Biochemist: This site on an actinomycete anti-sigma factor antagonist mixes acidic side chains and small hydroxyls with exposed hydrocarbon. How does an antibody cover the greasy parts without leaving polar groups unpaired?

The target: MSPLTTTHHATATGPVLRVGGDLDYEHAPALREHVERVVLTPGQCLTVDLSDLQFCDSSGITALLAARRHTQAAGAALVLAHVPANTLRILAIVGLDQVFTIHPGSGTV

The starting antibody Fv: VH: EVQLVESGGGLVQPGGSLRLSCAASGFTFSSYFMSWVRQAPGKGLEWVSLIRSDGDRSYYADSVKGRFTISRDNSKNTLYLQMNSLRAEDTAVYYCARDISDYAPRAFDVWGQGTLVTVSS VL: DIQMTQSPSSLSASVGDRVTITCQASQDILIFLNWYQQKPGKAPKLLIYDASNLHTGVPSRFSGSGSGTDFTFTISSLQPEDIATYYCQQGDSSISTFGQGTKVEIK

Predicted complex (target, then binder):
Amino acid sequence: MSPLTTTHHATATGPVLRVGGDLDYEHAPALREHVERVVLTPGQCLTVDLSDLQFCDSSGITALLAARRHTQAAGAALVLAHVPANTLRILAIVGLDQVFTIHPGSGTV
Amino acid sequence: EVQLVESGGGLVQPGGSLRLSCAASGFTFSSYFMSWVRQAPGKGLEWVSLIRSDGDRSYYADSVKGRFTISRDNSKNTLYLQMNSLRAEDTAVYYCARDISDYAPRAFDVWGQGTLVTVSS
Amino acid sequence: DIQMTQSPSSLSASVGDRVTITCQASQDILIFLNWYQQKPGKAPKLLIYDASNLHTGVPSRFSGSGSGTDFTFTISSLQPEDIATYYCQQGDSSISTFGQGTKVEIK
Repeated sequence: MSPLTTTHHATATGPVLRVGGDLDYEHAPALREHVERVVLTPGQCLTVDLSDLQFCDSSGITALLAARRHTQAAGAALVLAHVPANTLRILAIVGLDQVFTIHPGSGTV
Repeated sequence: EVQLVESGGGLVQPGGSLRLSCAASGFTFSSYFMSWVRQAPGKGLEWVSLIRSDGDRSYYADSVKGRFTISRDNSKNTLYLQMNSLRAEDTAVYYCARDISDYAPRAFDVWGQGTLVTVSS
Repeated sequence: DIQMTQSPSSLSASVGDRVTITCQASQDILIFLNWYQQKPGKAPKLLIYDASNLHTGVPSRFSGSGSGTDFTFTISSLQPEDIATYYCQQGDSSISTFGQGTKVEIK
């Protein structure tokens, strides 16, 4: 199985969390656990960078929603960046492309 | 016409092995996720395994992990299920199923007719 | 695992009756819920995908609705050829799960 990889680093406007590999039922808990470890202060923006994401199913989408809920509870915002075309299709099917803030240029490739 | 045809079922002793095949025709096999779904006599449907379109990843129900191996040969338009260490509870009709989506698993839109596997002493 | 609970397990109805089957997921699956028909001795057939979309060639008397955890499948006017077992299934996951099935018979 391709493992899920999650790493983060700080920037001037907030942390950037890079997510790669497979975001599915088996690996969604690891994303949720990592998001809980990211330090967030009110007014910051957590950028979730999906440029290395290889696969995402409905469990993966639910985990991204949980991440958004967590950042909102911390008084922060969440932005999805570099969303793969296939993941953007799934988001659009459920209308969540209107719920998430998605950086321009997502879905290109 | 889109078709899936399973073969390789039969009677096997507990602890034995059997290899199922599913021949695909009428569509671009290499573009689709494929699954095996089984149904014990008089029972409901149980998903068994899924393989991605290029064969790079495979997924298994807990009930078969470590005993069954799904594979595909895209050059032959054929899906396989190698079943080892068979148990009585593996007795079922085994269906080959195509996923409707070419990018993520969603629904099974094409099914074969099934092949019966009986595990009995 | 995501558990799918179907109700009822069986039903009898007359030709022309409205038939309703429900499916409940043990956790939020958004709209990723499918419905299949299986006639005796035959392979399952996809009727509805993503909660409410009719698959190609499926008669309009079949419909589905719901989101989250609670889903409904409806036959608006039961026909003799609709005698079958109906299954819900959550898809788009590395572990797909079927409901236990609902057997529909004609009185």

Structural biologist: Initially, heavy-chain arginines pair with the target's Asp22, while light CDR-L1 covers its helical Ile61, Ile90, Ile93 and Val94. Numbering is sequential along each chain. All structures and binding effects here are computed, not measured.

Biochemist: What does light D92H do?

Structural biologist: It is predicted to stabilize the complex greatly. In CDR-L3, Asp92 hydrogen-bonds only to target Ser58; His92 lies against both Ser58 and Ser59 and bonds to both backbones. Heavy Arg57 also gains salt bridges to target Asp24 and Glu26. Removing a negative charge near target Asp57 plausibly helps. This becomes the baseline.

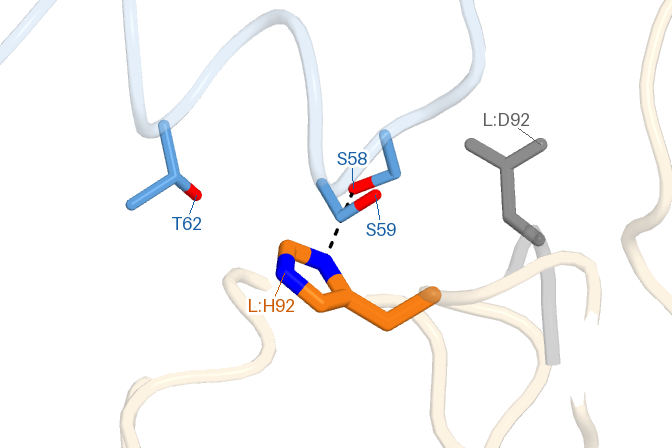
Light D92H beside target Ser58, Ser59 and Thr62, with the old binder laid onto the new pose; in close-ups, old side chains are gray, new ones orange and target residues blue. Here and below, any dashes link polar atoms that lie close in one sampled model; the text follows the consensus of the predictions, so the two can differ.

Biochemist: And heavy P105H?

Structural biologist: Expect a weaker binder. Pro105 in CDR-H3 rests on target Phe55 and Asp57, whereas histidine finds no lasting partner. Proline's rigidity may also help shape the loop.

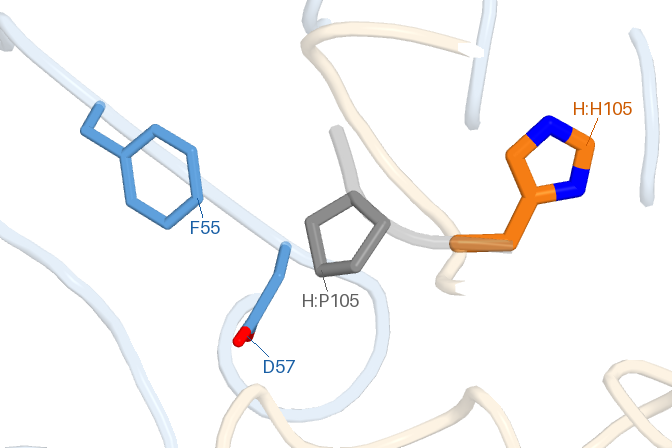
Heavy P105H with target Phe55 and Asp57.

Biochemist: What about heavy R106W + light F32N?

Structural biologist: The pair is predicted to destabilize the complex severely, leaving no reliable binding arrangement. Heavy Arg106 normally touches target Ile93, and light Phe32 covers Ser58, Ile93 and Val94. A small amide probably suits that hydrophobic surface poorly, but the tryptophan could also be responsible.

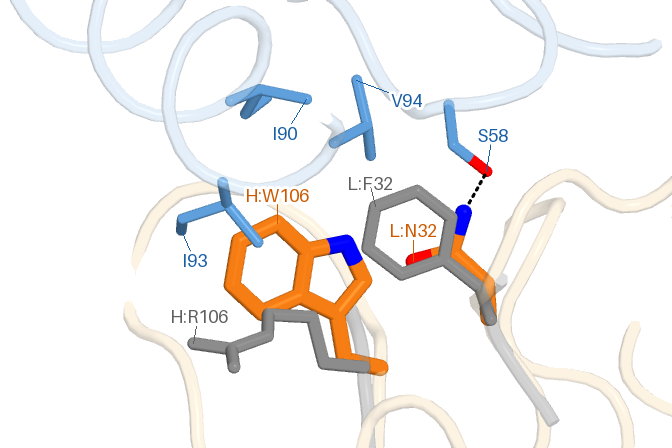
Heavy R106W + light F32N with target Ser58, Ile90, Ile93 and Val94.

Biochemist: How does light I31F fare?

Structural biologist: It is expected to be a much weaker binder. Both side chains touch target Val94 from CDR-L1, so the contacts don't explain it. Perhaps the rigid ring fits awkwardly.

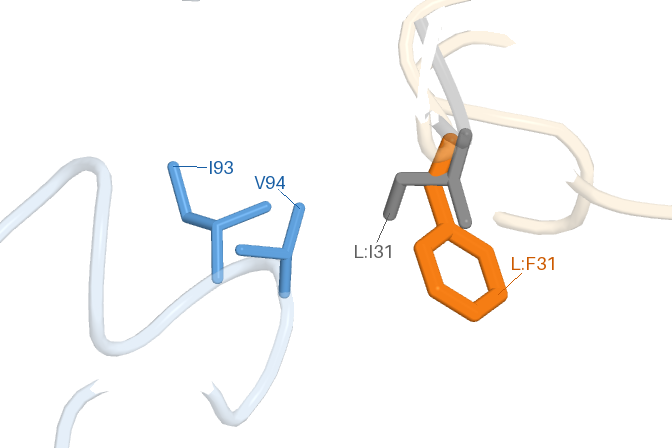
Light I31F with target Ile93 and Val94.

Biochemist: Light S93N?

Structural biologist: Predicted stability is essentially unchanged. Asparagine, another small polar residue, lies against target Tyr25 as serine does, though light Ile2 and Gln27 lose touch with that tyrosine. The baseline keeps serine.

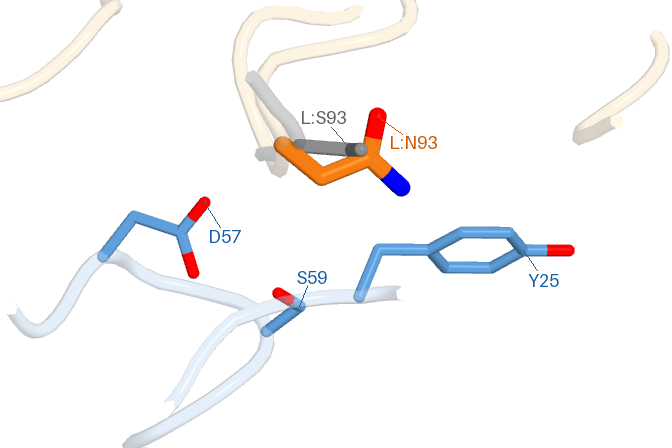
Light S93N with target Tyr25, Asp57 and Ser59.

Biochemist: And light S93P?

Structural biologist: That is predicted to destabilize the complex sharply, and no dependable model of binding emerges. Proline removes a backbone NH and restricts the loop, which may disturb the neighboring bonds from light His92 and Ser94 to the target.

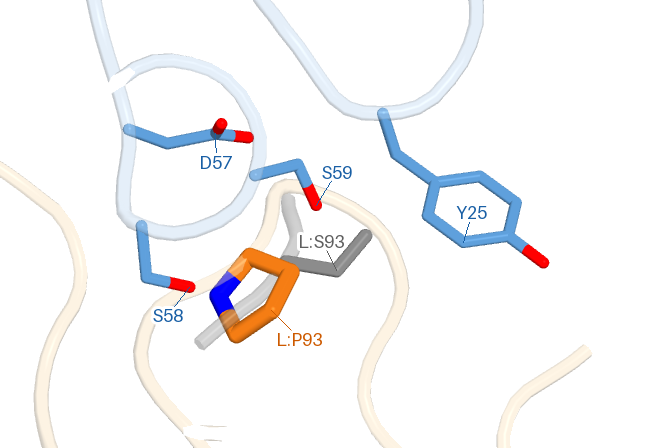
Light S93P with target Tyr25, Asp57, Ser58 and Ser59.

Biochemist: What happens with light I31L?

Structural biologist: The variant is expected to bind about as well as the baseline, which stays. Leucine preserves the contact with target Val94. Given the phenylalanine result, this position seems to prefer a medium-sized aliphatic group.

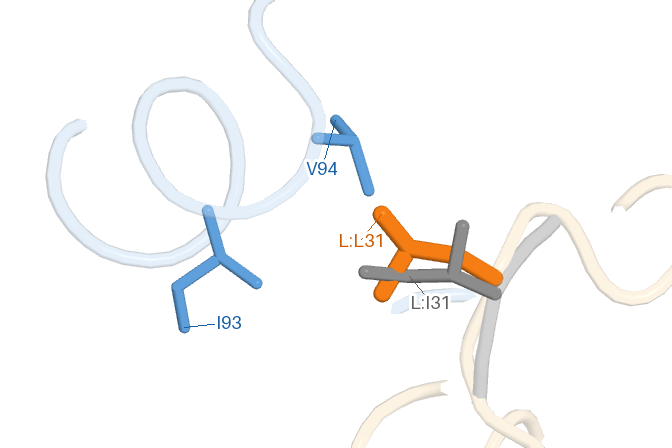
Light I31L with target Ile93 and Val94.

Biochemist: Heavy A104H?

Structural biologist: No real change in stability is predicted. Ala104 in CDR-H3 touches target Asp57, and histidine adds Phe55 and Ile90. However, heavy Pro105, heavy Arg106 and light Leu30 each give up a contact, perhaps cancelling the gain. Alanine stays.

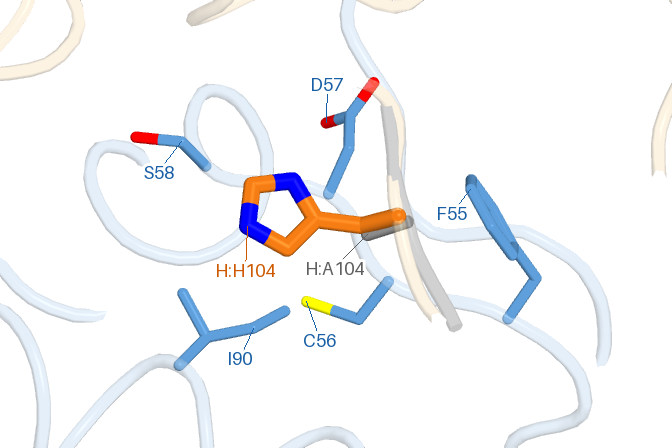
Heavy A104H with target Phe55, Asp57 and Ile90.

Biochemist: What of heavy Y59F + Y103E?

Structural biologist: A far weaker binder is expected. In CDR-H2, Phe59 lacks the hydroxyl that bonds to target Asp24. In CDR-H3, Tyr103 lies across target Asn86, Arg89 and Ile90; glutamate abandons Ile90 and forms a salt bridge with Arg89, while heavy Asp102 loses its own. The new charge pair therefore seems only to replace an old one. Either mutation could drive the decline.

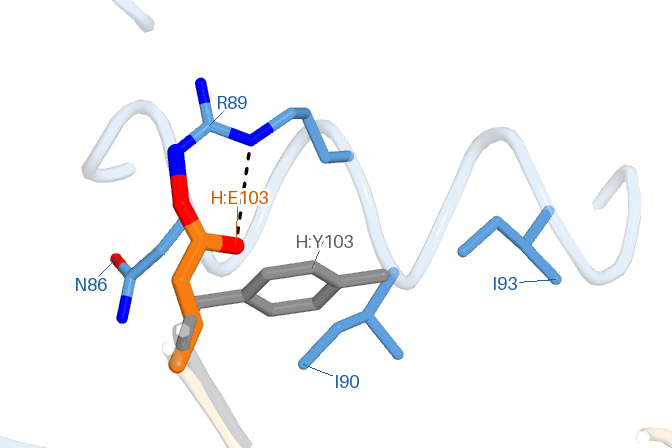
Heavy Y103E with target Asn86, Arg89, Ile90 and Ile93.

Biochemist: And light H92F?

Structural biologist: It is predicted to leave stability about level. Phenylalanine keeps the backbone bond to target Ser59 and reaches Thr62, but loses the hydrogen bonds to Ser58. Extra packing may offset the lost polar contacts here. Histidine remains.

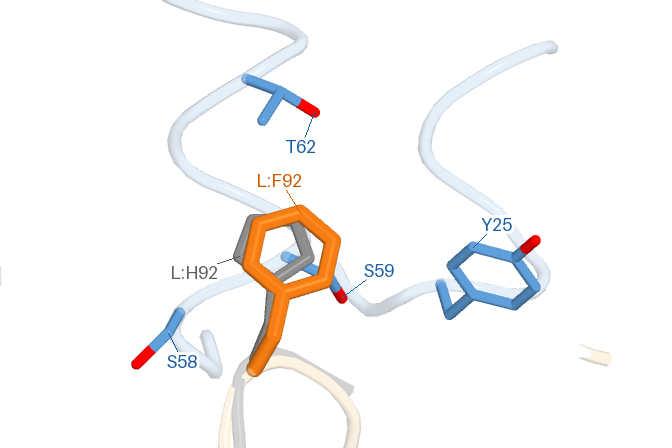
Light H92F with target Tyr25, Ser58, Ser59 and Thr62.

Biochemist: How about heavy S53A + light G91S?

Structural biologist: Together they are predicted to stabilize the complex, and both enter the baseline. Neither position touches the target steadily, before or after, and heavy Pro105 even loses its contacts with Phe55 and Asp57. An indirect effect on CDR-H2 or CDR-L3 shape is possible, but neither mutation can be credited alone.

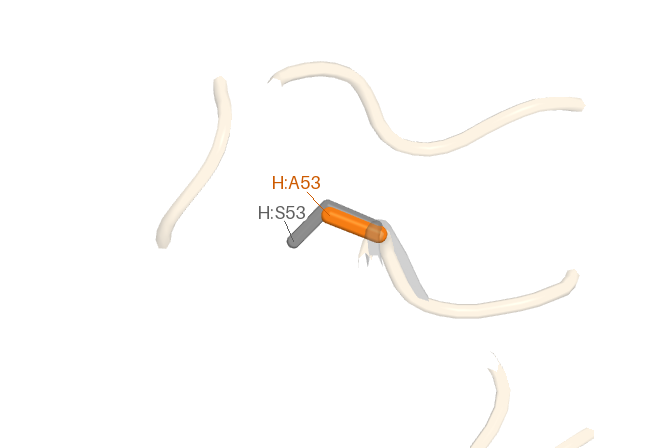
Heavy S53A, with no target residue close enough to draw.

Biochemist: Heavy R57Y + light S94F?

Structural biologist: This variant is expected to be a drastically weaker binder, with no trustworthy placement on the target. Heavy Arg57 pairs with target Asp22, Asp24 and Glu26, and light Ser94 hydrogen-bonds to target Asp57. Tyrosine cannot supply the charge, nor phenylalanine the hydroxyl, so either loss could matter.

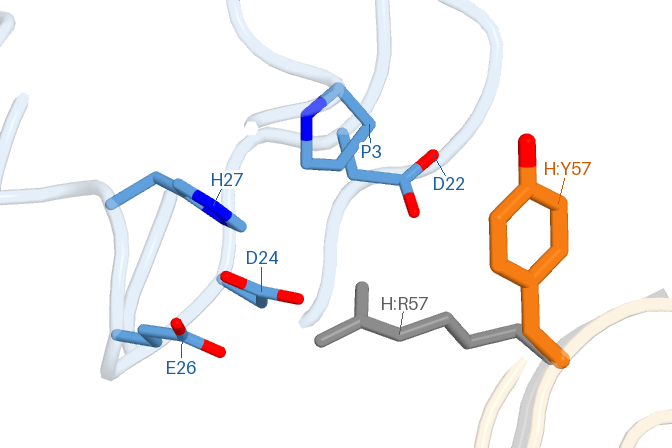
Heavy R57Y near target Asp22, Asp24 and Glu26, with the variant laid onto the earlier design's pose.

Biochemist: What does light H92F do on this baseline?

Structural biologist: Here it is predicted to destabilize the complex. The ring adds target Tyr25 and Thr62, but the hydrogen bond to Ser58 goes, and light Leu30 leaves Val94. The earlier tolerance apparently depends on the surrounding residues.

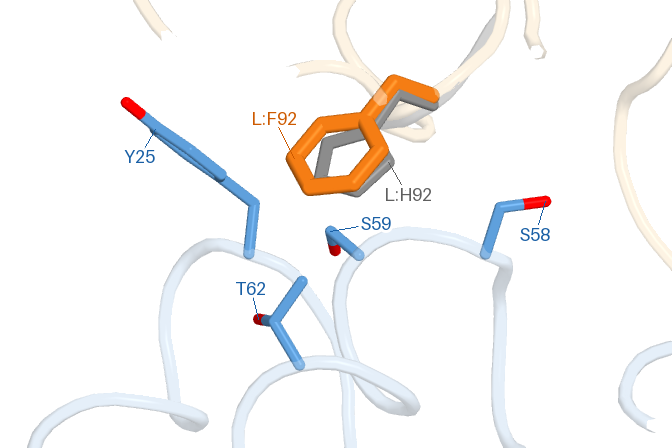
Light H92F with target Tyr25, Ser58, Ser59 and Thr62.

Biochemist: And heavy A104F?

Structural biologist: A stronger binder is expected, making this the new baseline. Alanine now touches only target Ile90, while phenylalanine spans Asp57, Ile90 and Ile93. Covering both isoleucines with a nonpolar ring, which histidine does not achieve, probably outweighs losing the heavy Tyr59 hydrogen bond to Asp24 and the heavy Asp102 salt bridge to Arg89.

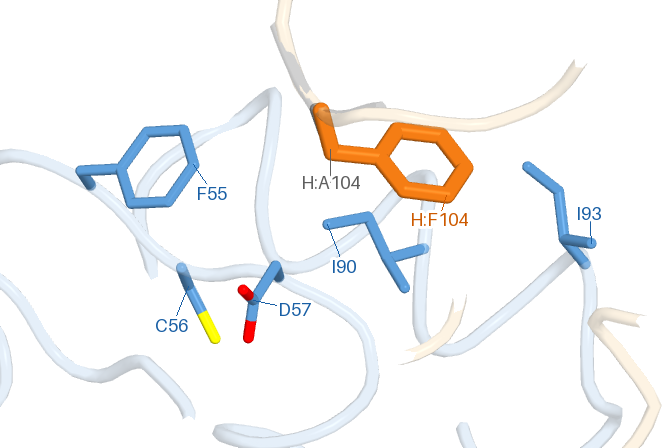
Heavy A104F with target Phe55, Asp57, Ile90 and Ile93.

Biochemist: What about heavy R52G + R106L?

Structural biologist: They are predicted to destabilize the complex. Arg52 in CDR-H2 pairs with target Asp22 and leans on Phe55, and Arg106 reaches Ile93; neither replacement holds a contact. Heavy Arg57 picks up Phe55 but releases Asp24. Both long side chains may be useful, though their effects cannot be separated.

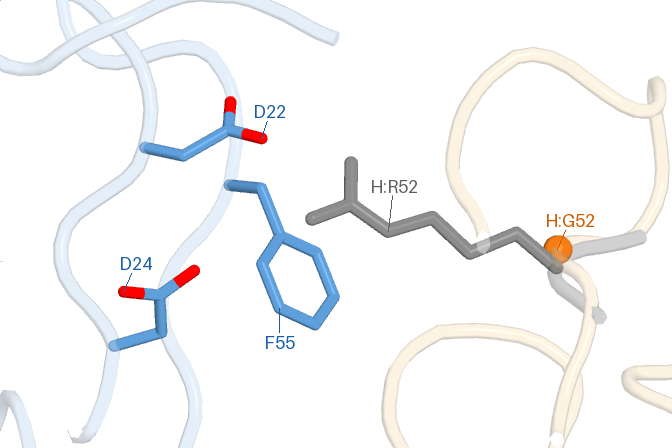
Heavy R52G with target Asp22, Asp24 and Phe55.

Biochemist: And light H92F, with heavy Phe104 in place?

Structural biologist: It is expected to be a weaker binder. His92 now hydrogen-bonds to both target Ser58 and Ser59. Phenylalanine retains just one backbone bond, to Ser59, and its added packing on Tyr25 and Thr62 seems insufficient compensation.

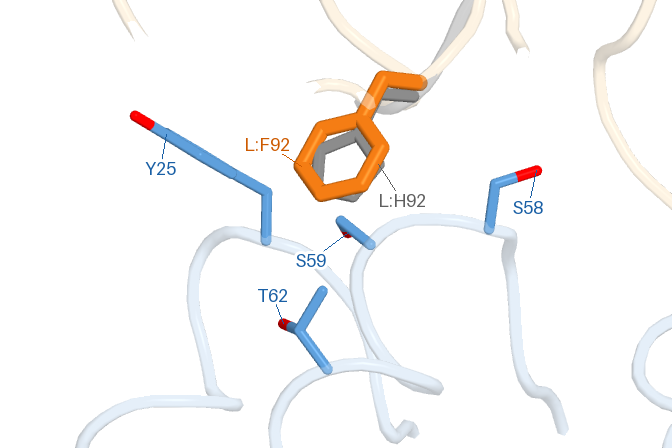
Light H92F with target Tyr25, Ser58, Ser59 and Thr62.

Biochemist: Heavy F104M + light H92F?

Structural biologist: This combination is predicted to destabilize the complex. Methionine keeps target Asp57 and Ile90 but loses Ile93, while Phe92 again sheds hydrogen bonds to the serines. Since H92F alone is unfavorable on this baseline, methionine's own effect is unclear.

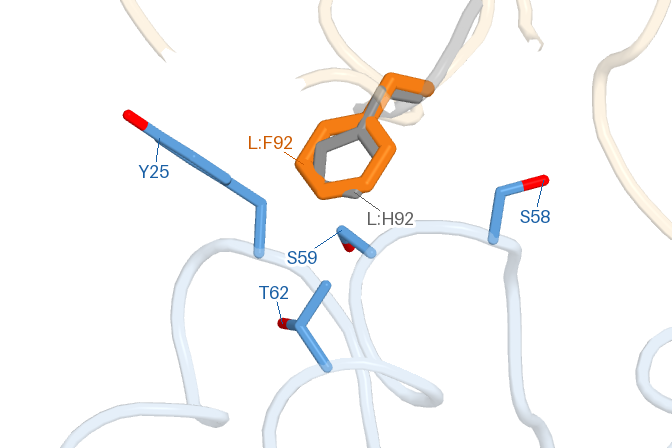
Light H92F with target Tyr25, Ser58, Ser59 and Thr62.

Biochemist: Which design comes out best overall?

Structural biologist: The one carrying heavy S53A + A104F and light G91S + D92H. It is expected to be a much stronger binder than the starting antibody, and its interface is modelled with confidence.

Its sequence: VH: EVQLVESGGGLVQPGGSLRLSCAASGFTFSSYFMSWVRQAPGKGLEWVSLIRADGDRSYYADSVKGRFTISRDNSKNTLYLQMNSLRAEDTAVYYCARDISDYFPRAFDVWGQGTLVTVSS VL: DIQMTQSPSSLSASVGDRVTITCQASQDILIFLNWYQQKPGKAPKLLIYDASNLHTGVPSRFSGSGSGTDFTFTISSLQPEDIATYYCQQSHSSISTFGQGTKVEIK

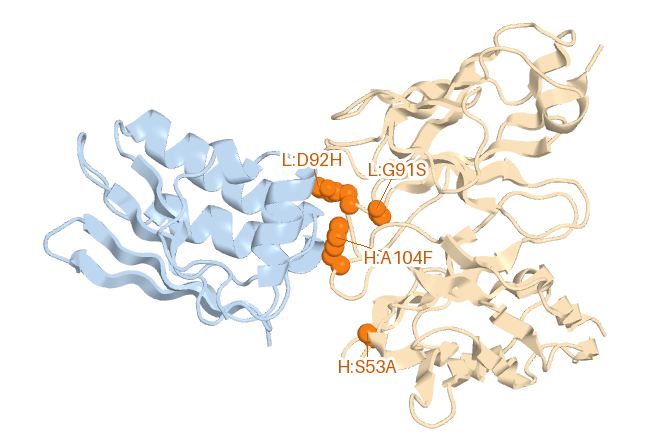
The whole final complex, with the target pale blue, the binder pale orange and side chains that differ from the start as orange spheres.

Biochemist: So what does this target want from a binder?

Structural biologist: The predictions favor matching each patch separately. Target Asp22, Asp24 and Glu26 suit positive charge, supplied by heavy Arg52 and Arg57, and target Asp57 suits a small donor such as light Ser94. Beside target Ser58 and Ser59, they favor histidine at light 92, a ring that both packs and hydrogen-bonds.

For target Ile90, Ile93 and Val94, they favor aromatic cover from heavy Tyr103, heavy Phe104 and light Phe32, with isoleucine or leucine at light 31. Heavy Pro105 is worth keeping, as is a small polar residue at light 93 against target Tyr25.

They disfavor aspartate at light 92, phenylalanine at light 31 and proline at light 93. Removing the arginines or the existing aromatic cover also looks risky, although that evidence comes only from paired mutations.